# Mutating a nanobody against a CopY family regulator

How does a binder grip a surface that is part charged, part polar and part greasy? On this CopY family transcriptional regulator from Eubacteriales, the site combines an acidic loop, strands of mixed character and helices bearing both kinds of charge. Polar groups that lose their water need new partners, while nonpolar groups need a close fit.

Target: MGNNDNIKRLPDAELEIMKELWAAGEPLTRPQLEQRLARKSWTSTTLLALLARLESKGFVSRQKQGKGYLYAAAVTRQEYLPVESRSALGRMFGGSARNLVAALAETHALSDTDIDELAAYLEQLRRKG

Starting nanobody: QVQLVESGGGLVQAGGSLRLSCAASGLTISTYTLGWFRQAPGKEREFVAAIYRKGLTLYADSVKGRFTISRDNSKNTQYLQMNSLKPEDTAVYYCAASETAASDIESRYKYWGQGTQVTVSS

Nothing here is measured in a lab: every structure and every outcome is computed. Numbering runs sequentially along each chain, without an antibody scheme. All mutations are in the binder, and each mutant is built on and compared with the baseline, the best design so far.

## K54D

Is K54D predicted to reduce binding? Yes, sharply. In CDR2, Lys54 hydrogen-bonds to the backbone of the target's Ala24 and lies against its Glu26, though near its positive Arg36. Aspartate might seem to suit that arginine, yet the mutant finds no reliable pose. A short acid beside Glu26 is probably the greater problem.

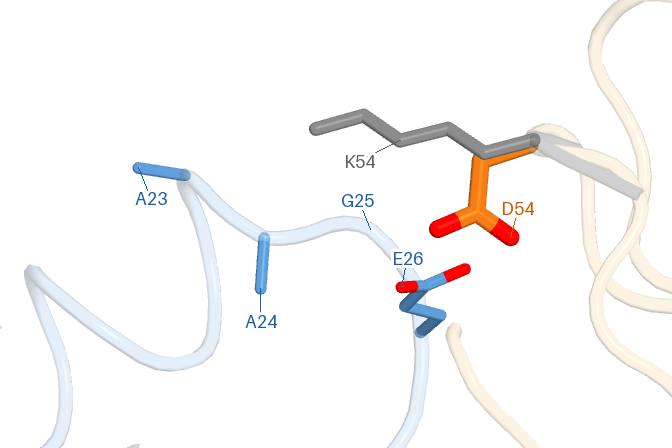
K54D laid onto the baseline's pose near target Ala24, Gly25 and Glu26, with the old side chain gray, the new one orange and target residues blue. Throughout, dashed lines are the polar contacts of just the one model drawn; only those that persist from model to model count as bonds in the text.

## Y52V/D104T

Up, down or flat: where does Y52V/D104T send predicted binding? Far down. Tyr52 in CDR2 rests on the target's Glu26 and Pro27, while Asp104 in CDR3 hydrogen-bonds to its Ser61 and Gln63. The mutant cannot be placed with confidence. Valine lacks the ring and threonine the carboxylate, and either loss could be responsible.

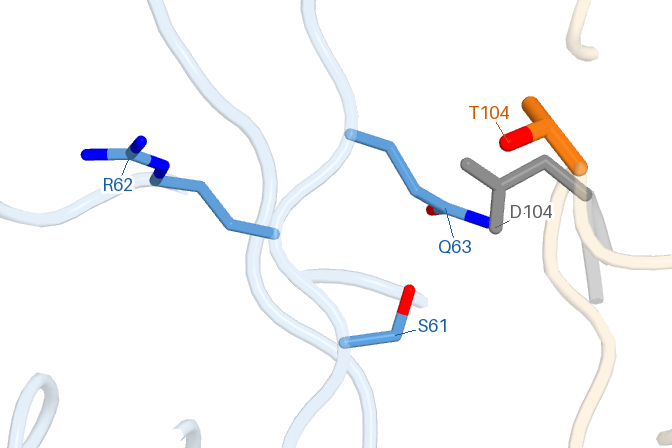
D104T laid onto the baseline's pose beside target Ser61, Arg62 and Gln63.

## T31D/A101D

Does T31D/A101D strengthen the modelled hold? Yes, it does. Position 31, in CDR1, has no lasting target contact either way. In CDR3, Asp101 keeps alanine's contact with the target's Glu26 and Pro27 and adds a hydrogen bond to the Glu26 backbone. That bond is a plausible cause, though this pair alone cannot assign credit. Both mutations enter the baseline.

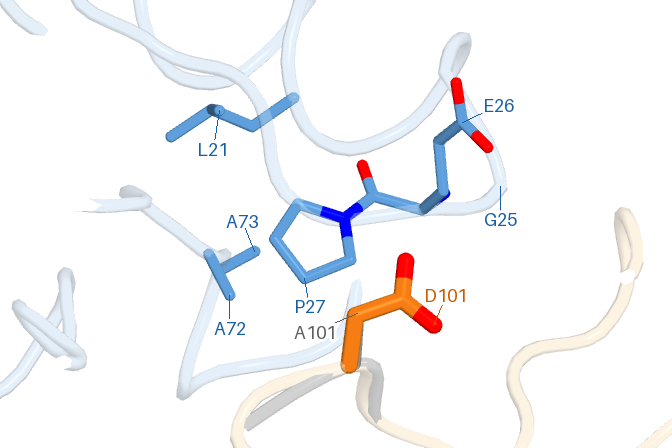
A101D beside target Gly25, Glu26 and Pro27.

## D104V/R108E

Where does D104V/R108E land in the predictions? Far below the baseline, with no dependable pose. Valine cannot replace Asp104's hydrogen bond to the target's Ser61. Arg108, also in CDR3, bonds to the target's Ala74 backbone and forms a salt bridge with its Glu79, so glutamate here would presumably turn attraction into repulsion. Either mutation may contribute.

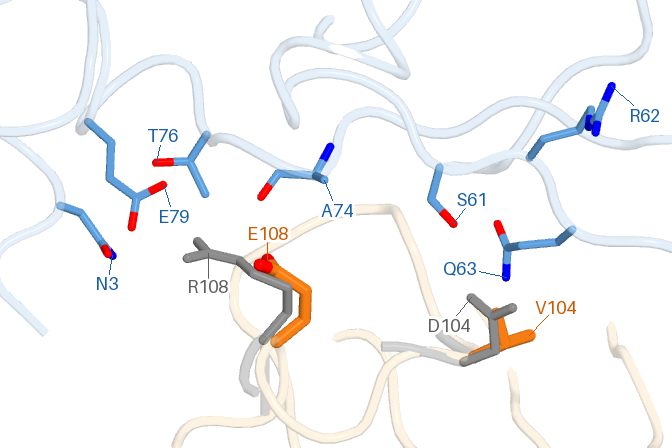
D104V/R108E laid onto the baseline's pose near target Ser61, Gln63, Ala74 and Glu79.

## D101A

Does D101A make the binder less effective in the model? Yes, less effective. Alanine still touches the target's Glu26 and Pro27, but the backbone hydrogen bond disappears. Because the binder keeps Asp31, this isolates a benefit from Asp101. An acid can apparently serve beside an acidic residue when its partner is the backbone.

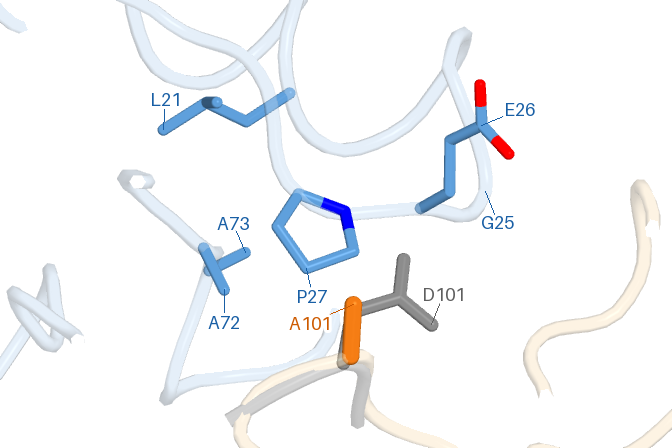
D101A next to target Gly25, Glu26 and Pro27.

## A102S

Does A102S reduce computed binding? Yes, severely. Ala102 in CDR3 sits against the target's Ala74, and with serine no convincing complex emerges. Perhaps the hydroxyl lacks room or a partner, but the contacts do not explain so large a loss.

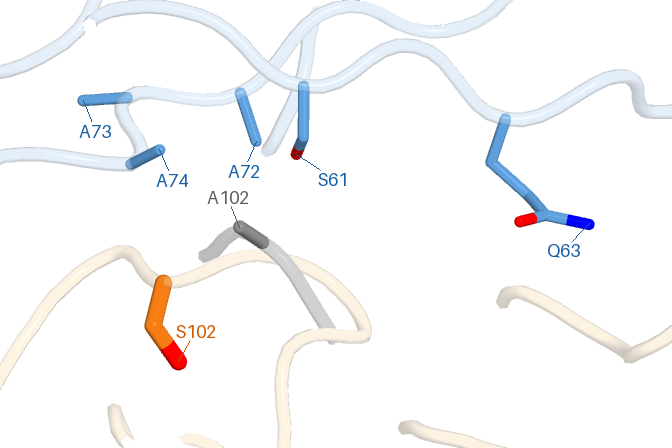
A102S near target Ala72, Ala73 and Ala74.

## T57S

Is predicted binding up, down or flat with T57S? Flat. Thr57 in CDR2 only grazes the target's Gln65, and serine has no consistent contact, so the lost methyl seems to matter little. The binder's Lys54 gains a backbone bond to the target's Gly25 without evident benefit. The baseline keeps threonine.

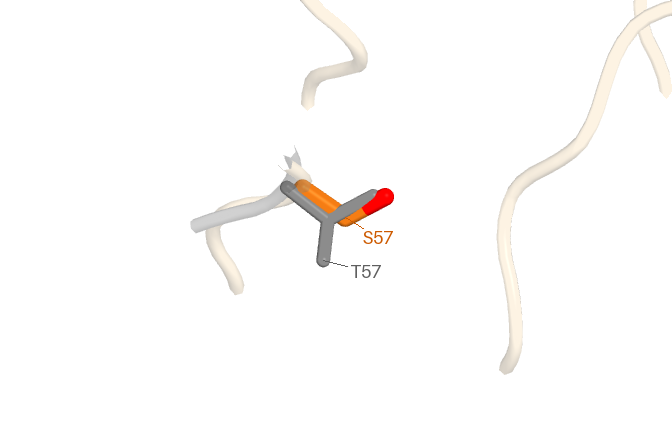
T57S, with no target residue close enough to be drawn.

## L56S

Is L56S expected to strengthen binding? Yes, and it joins the baseline. Leu56 in CDR2 merely brushes the target's Glu26 and Pro27, whereas serine hydrogen-bonds to Glu26. A small hydroxyl probably suits that acidic neighbor better than hydrocarbon does. The binder's Lys54 also trades its bond with the target's Ala24 for a backbone-to-backbone bond with Gly25.

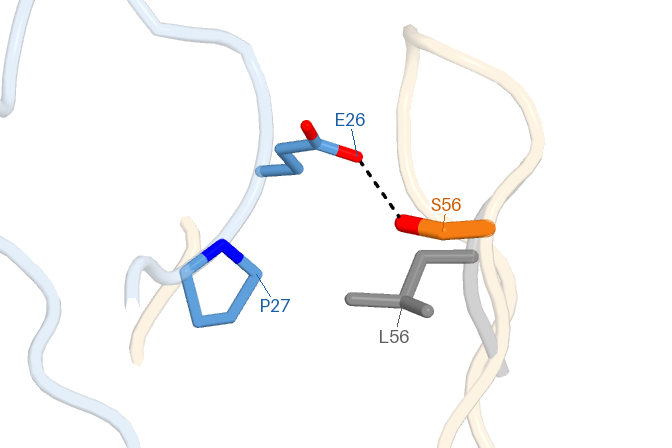
L56S beside target Glu26 and Pro27.

## S56A/D101A

Where does the model place S56A/D101A? Below the baseline. Neither alanine can hydrogen-bond through its side chain, so both positions lose their bonds to the target's Glu26. The binder's Lys54 slips from the target's Gly25 and Glu26 back to Ala24. Since D101A is costly alone, the share due to S56A is uncertain.

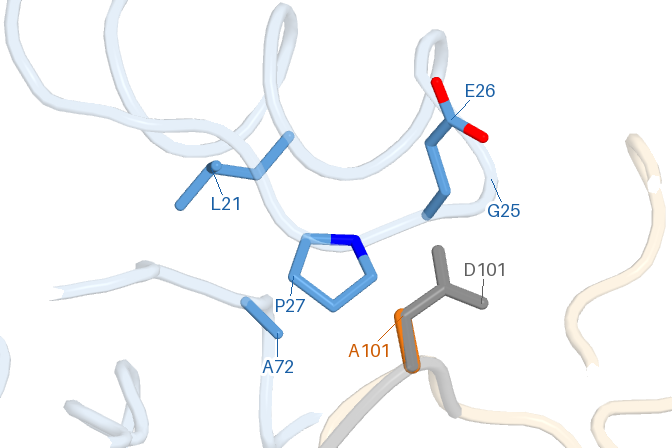
D101A, from the S56A/D101A mutant, near target Gly25, Glu26 and Pro27.

## A102T/R108Y

Does A102T/R108Y render the binder less effective, as predicted? Yes, much less. Thr102 gives up the target's Ala74 for glancing contacts nearby. Tyr108 lies against the target's Ser61 and Ala74 but makes neither arginine's backbone bond nor its salt bridge. The binder's Asp104 and Ile105 also lose contacts with the target's strand, suggesting that one or both mutations unseat CDR3.

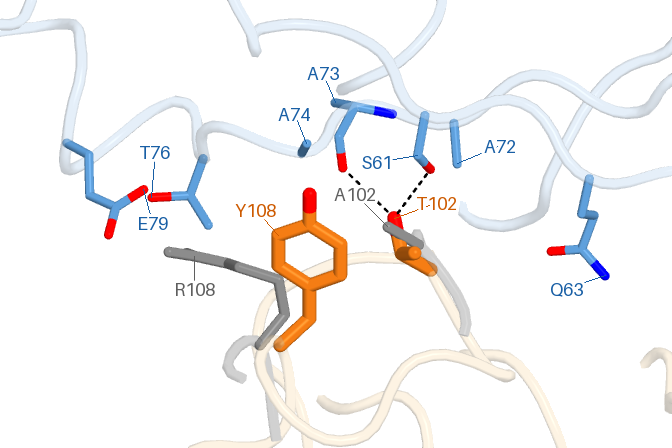
A102T/R108Y near target Ser61, Ala72, Ala74 and Glu79.

## Y52L/R108W

Should we expect Y52L/R108W to reduce binding? Yes, drastically, and no trustworthy pose remains. Leucine removes the flat ring from the target's Glu26 and Pro27, and tryptophan offers no charge to its Glu79. Both losses are plausible causes, and we cannot separate them.

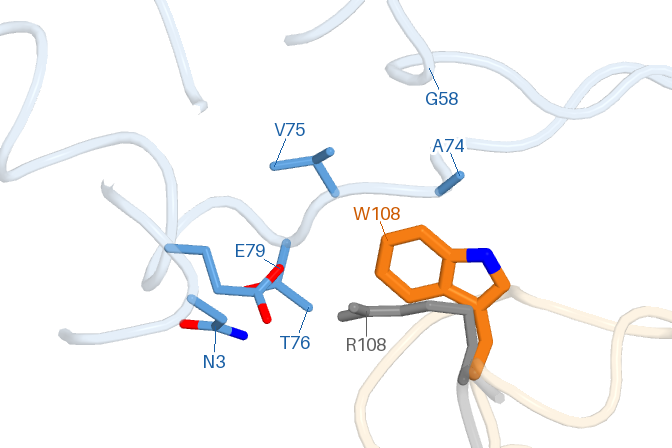
R108W laid onto the baseline's pose near target Ala74, Thr76 and Glu79.

## D101W

Up, down or flat for modelled binding with D101W? Steeply down. Asp101 nestles against the target's Gly25, Glu26 and Pro27, bonding to the backbone. The tryptophan mutant has no well-defined placement, probably because the ring crowds this loop and cannot accept the hydrogen bond.

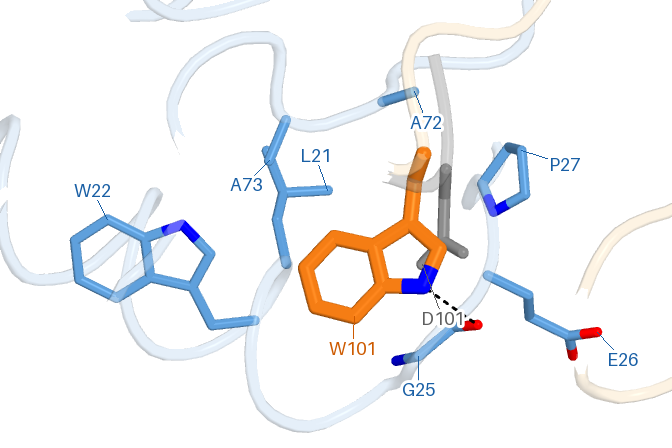
D101W among target Leu21, Trp22, Gly25, Glu26 and Pro27.

## Y52W/I105G

Does Y52W/I105G strengthen the predicted grip? No, it weakens. Trp52 still covers the target's Glu26 and Pro27, but glycine removes Ile105's contact with its Ser61. Elsewhere in CDR3, Asp104 and Arg108 lose hydrogen bonds to the target's Gln63 and Ala74, respectively. Glycine may loosen the loop, or the larger ring may shift it.

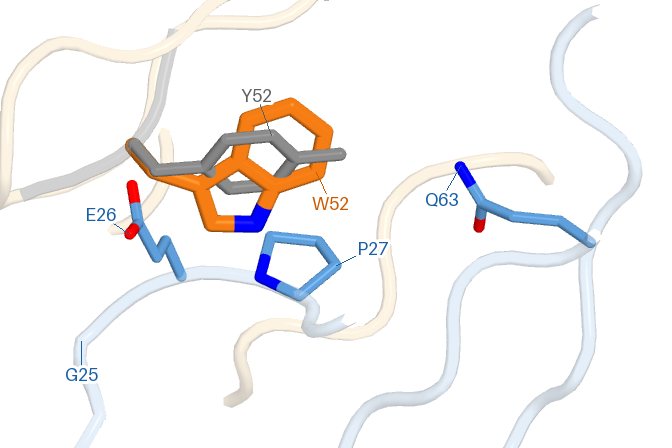
Y52W beside target Glu26, Pro27 and Gln63.

## S56L/D101S

Where does S56L/D101S stand in computed binding? Far below the baseline. Both new residues touch the target's Glu26 without hydrogen-bonding to it, and the binder's Lys54 loses the target's Gly25. Serine has a polar tip, but at 101 it may be too short to stand in for aspartate. The leucine probably shares the blame.

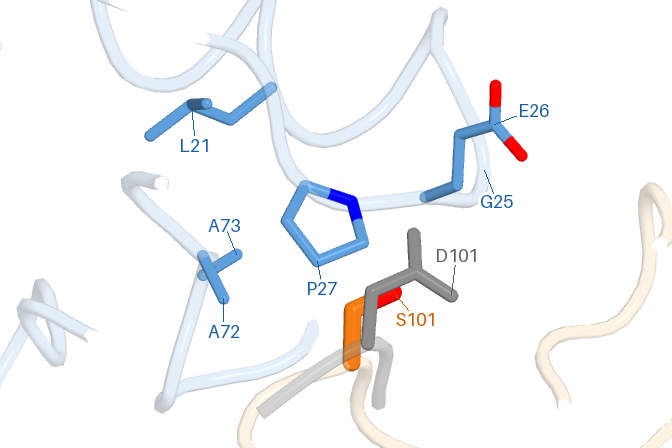
D101S near target Gly25, Glu26 and Pro27.

## D104W

Is D104W predicted to make the binder less effective? No, more effective. In this baseline, Asp104 touches and bonds to the target's Gln63. Tryptophan spreads across the target's Pro27, Ser61, Arg62, Gln63, Leu70 and Ala72, and hydrogen-bonds to Ser61. Its broad ring likely buries surface that smaller residues cannot reach, outweighing contacts lost by the binder's Ala102 and Ser103. The binder's Arg53 and Asp101 also gain contacts with the target's Gly25. Trp104 is carried forward.

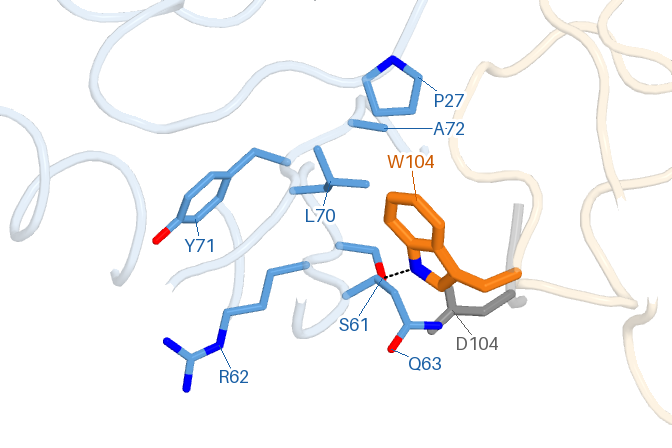
D104W among target Pro27, Ser61, Gln63, Leu70 and Ala72.

## S56Y/Y109I

Does S56Y/Y109I reduce modelled binding? Yes, greatly. Tyr56 leans on the target's Glu26 and Pro27 but lacks serine's hydrogen bond, and the binder's Arg53, Lys54 and Asp101 each lose a contact with that loop. Bulk at 56 may push them away. Position 109 in CDR3 has no steady contact before or after, though an indirect effect remains possible.

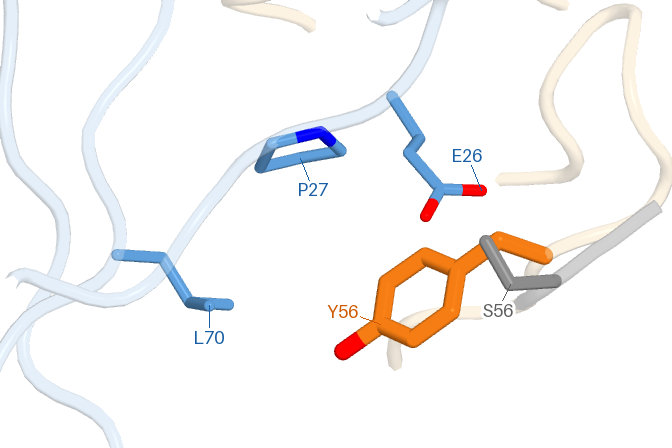
S56Y near target Glu26, Pro27 and Leu70.

## E99G/A102G

Does E99G/A102G move predicted binding up, down or not at all? Down. Both CDR3 positions only skim the target before and after, 99 near its Thr76 and 102 near its Ala72 and Ala73. The binder's Asp101 loses the target's Pro27, while Ile105 gains Ala74. These small shifts explain little, but glycines may make the loop too flexible.

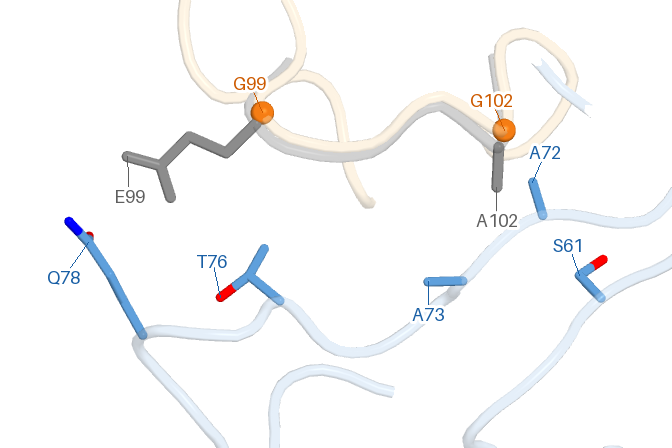
E99G/A102G near target Ala72, Ala73, Thr76 and Gln78.

## D101A/W104D

Does D101A/W104D strengthen computed binding? No, it becomes far weaker. Ala101 loses the bonds to the target's Gly25 and Glu26 backbone. Asp104 still bonds to the target's Ser61 and touches Gln63, but abandons the rest of the patch under the ring. The binder's Arg53 and Lys54 also leave the target's Gly25. This agrees with the earlier single mutants at both positions.

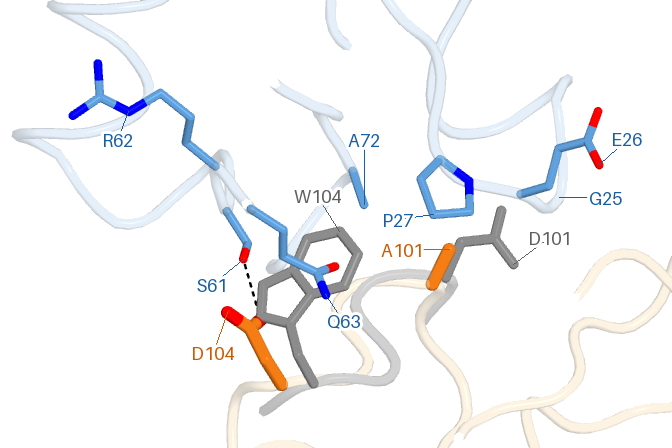
D101A/W104D beside target Gly25, Glu26, Pro27, Ser61 and Gln63.

## The resulting design

The best design carries T31D/L56S/A101D/D104W. It is predicted to bind far better than the starting nanobody, with a confidently modelled interface.

Final nanobody: QVQLVESGGGLVQAGGSLRLSCAASGLTISDYTLGWFRQAPGKEREFVAAIYRKGSTLYADSVKGRFTISRDNSKNTQYLQMNSLKPEDTAVYYCAASETDASWIESRYKYWGQGTQVTVSS

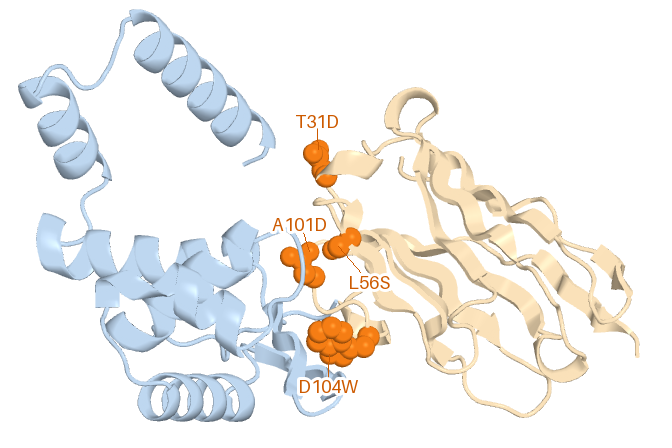
The whole final complex, with the target pale blue, the binder pale orange and side chains that differ from the start as orange spheres.

## What this target wants

At the target's loop from Gly25 to Pro27, the predictions favor compact polar partners: the binder's Asp101 for the backbone and Ser56 for Glu26. Lys54 is worth keeping despite the target's nearby Arg36, and the binder's Arg53 adds backbone bonds to the target's Trp22 and Gly25. Across the neighboring strands, the predictions favor a broad aromatic ring that can also hydrogen-bond, as Trp104 does. Asp31 has no demonstrated role.

The models also support keeping the binder's Tyr52 over the target's Pro27, Ile105 against its Ser61, and Arg108 paired with its Glu79. That evidence is less direct, since these positions change only alongside others.

The predictions disfavor an acid at binder position 54, bulk at 56 or 101, a hydroxyl in place of Ala102, and the glycine mutations tried in CDR3. Size helps only where there is surface to cover: tryptophan raises predicted binding at 104 and sharply lowers it at 101.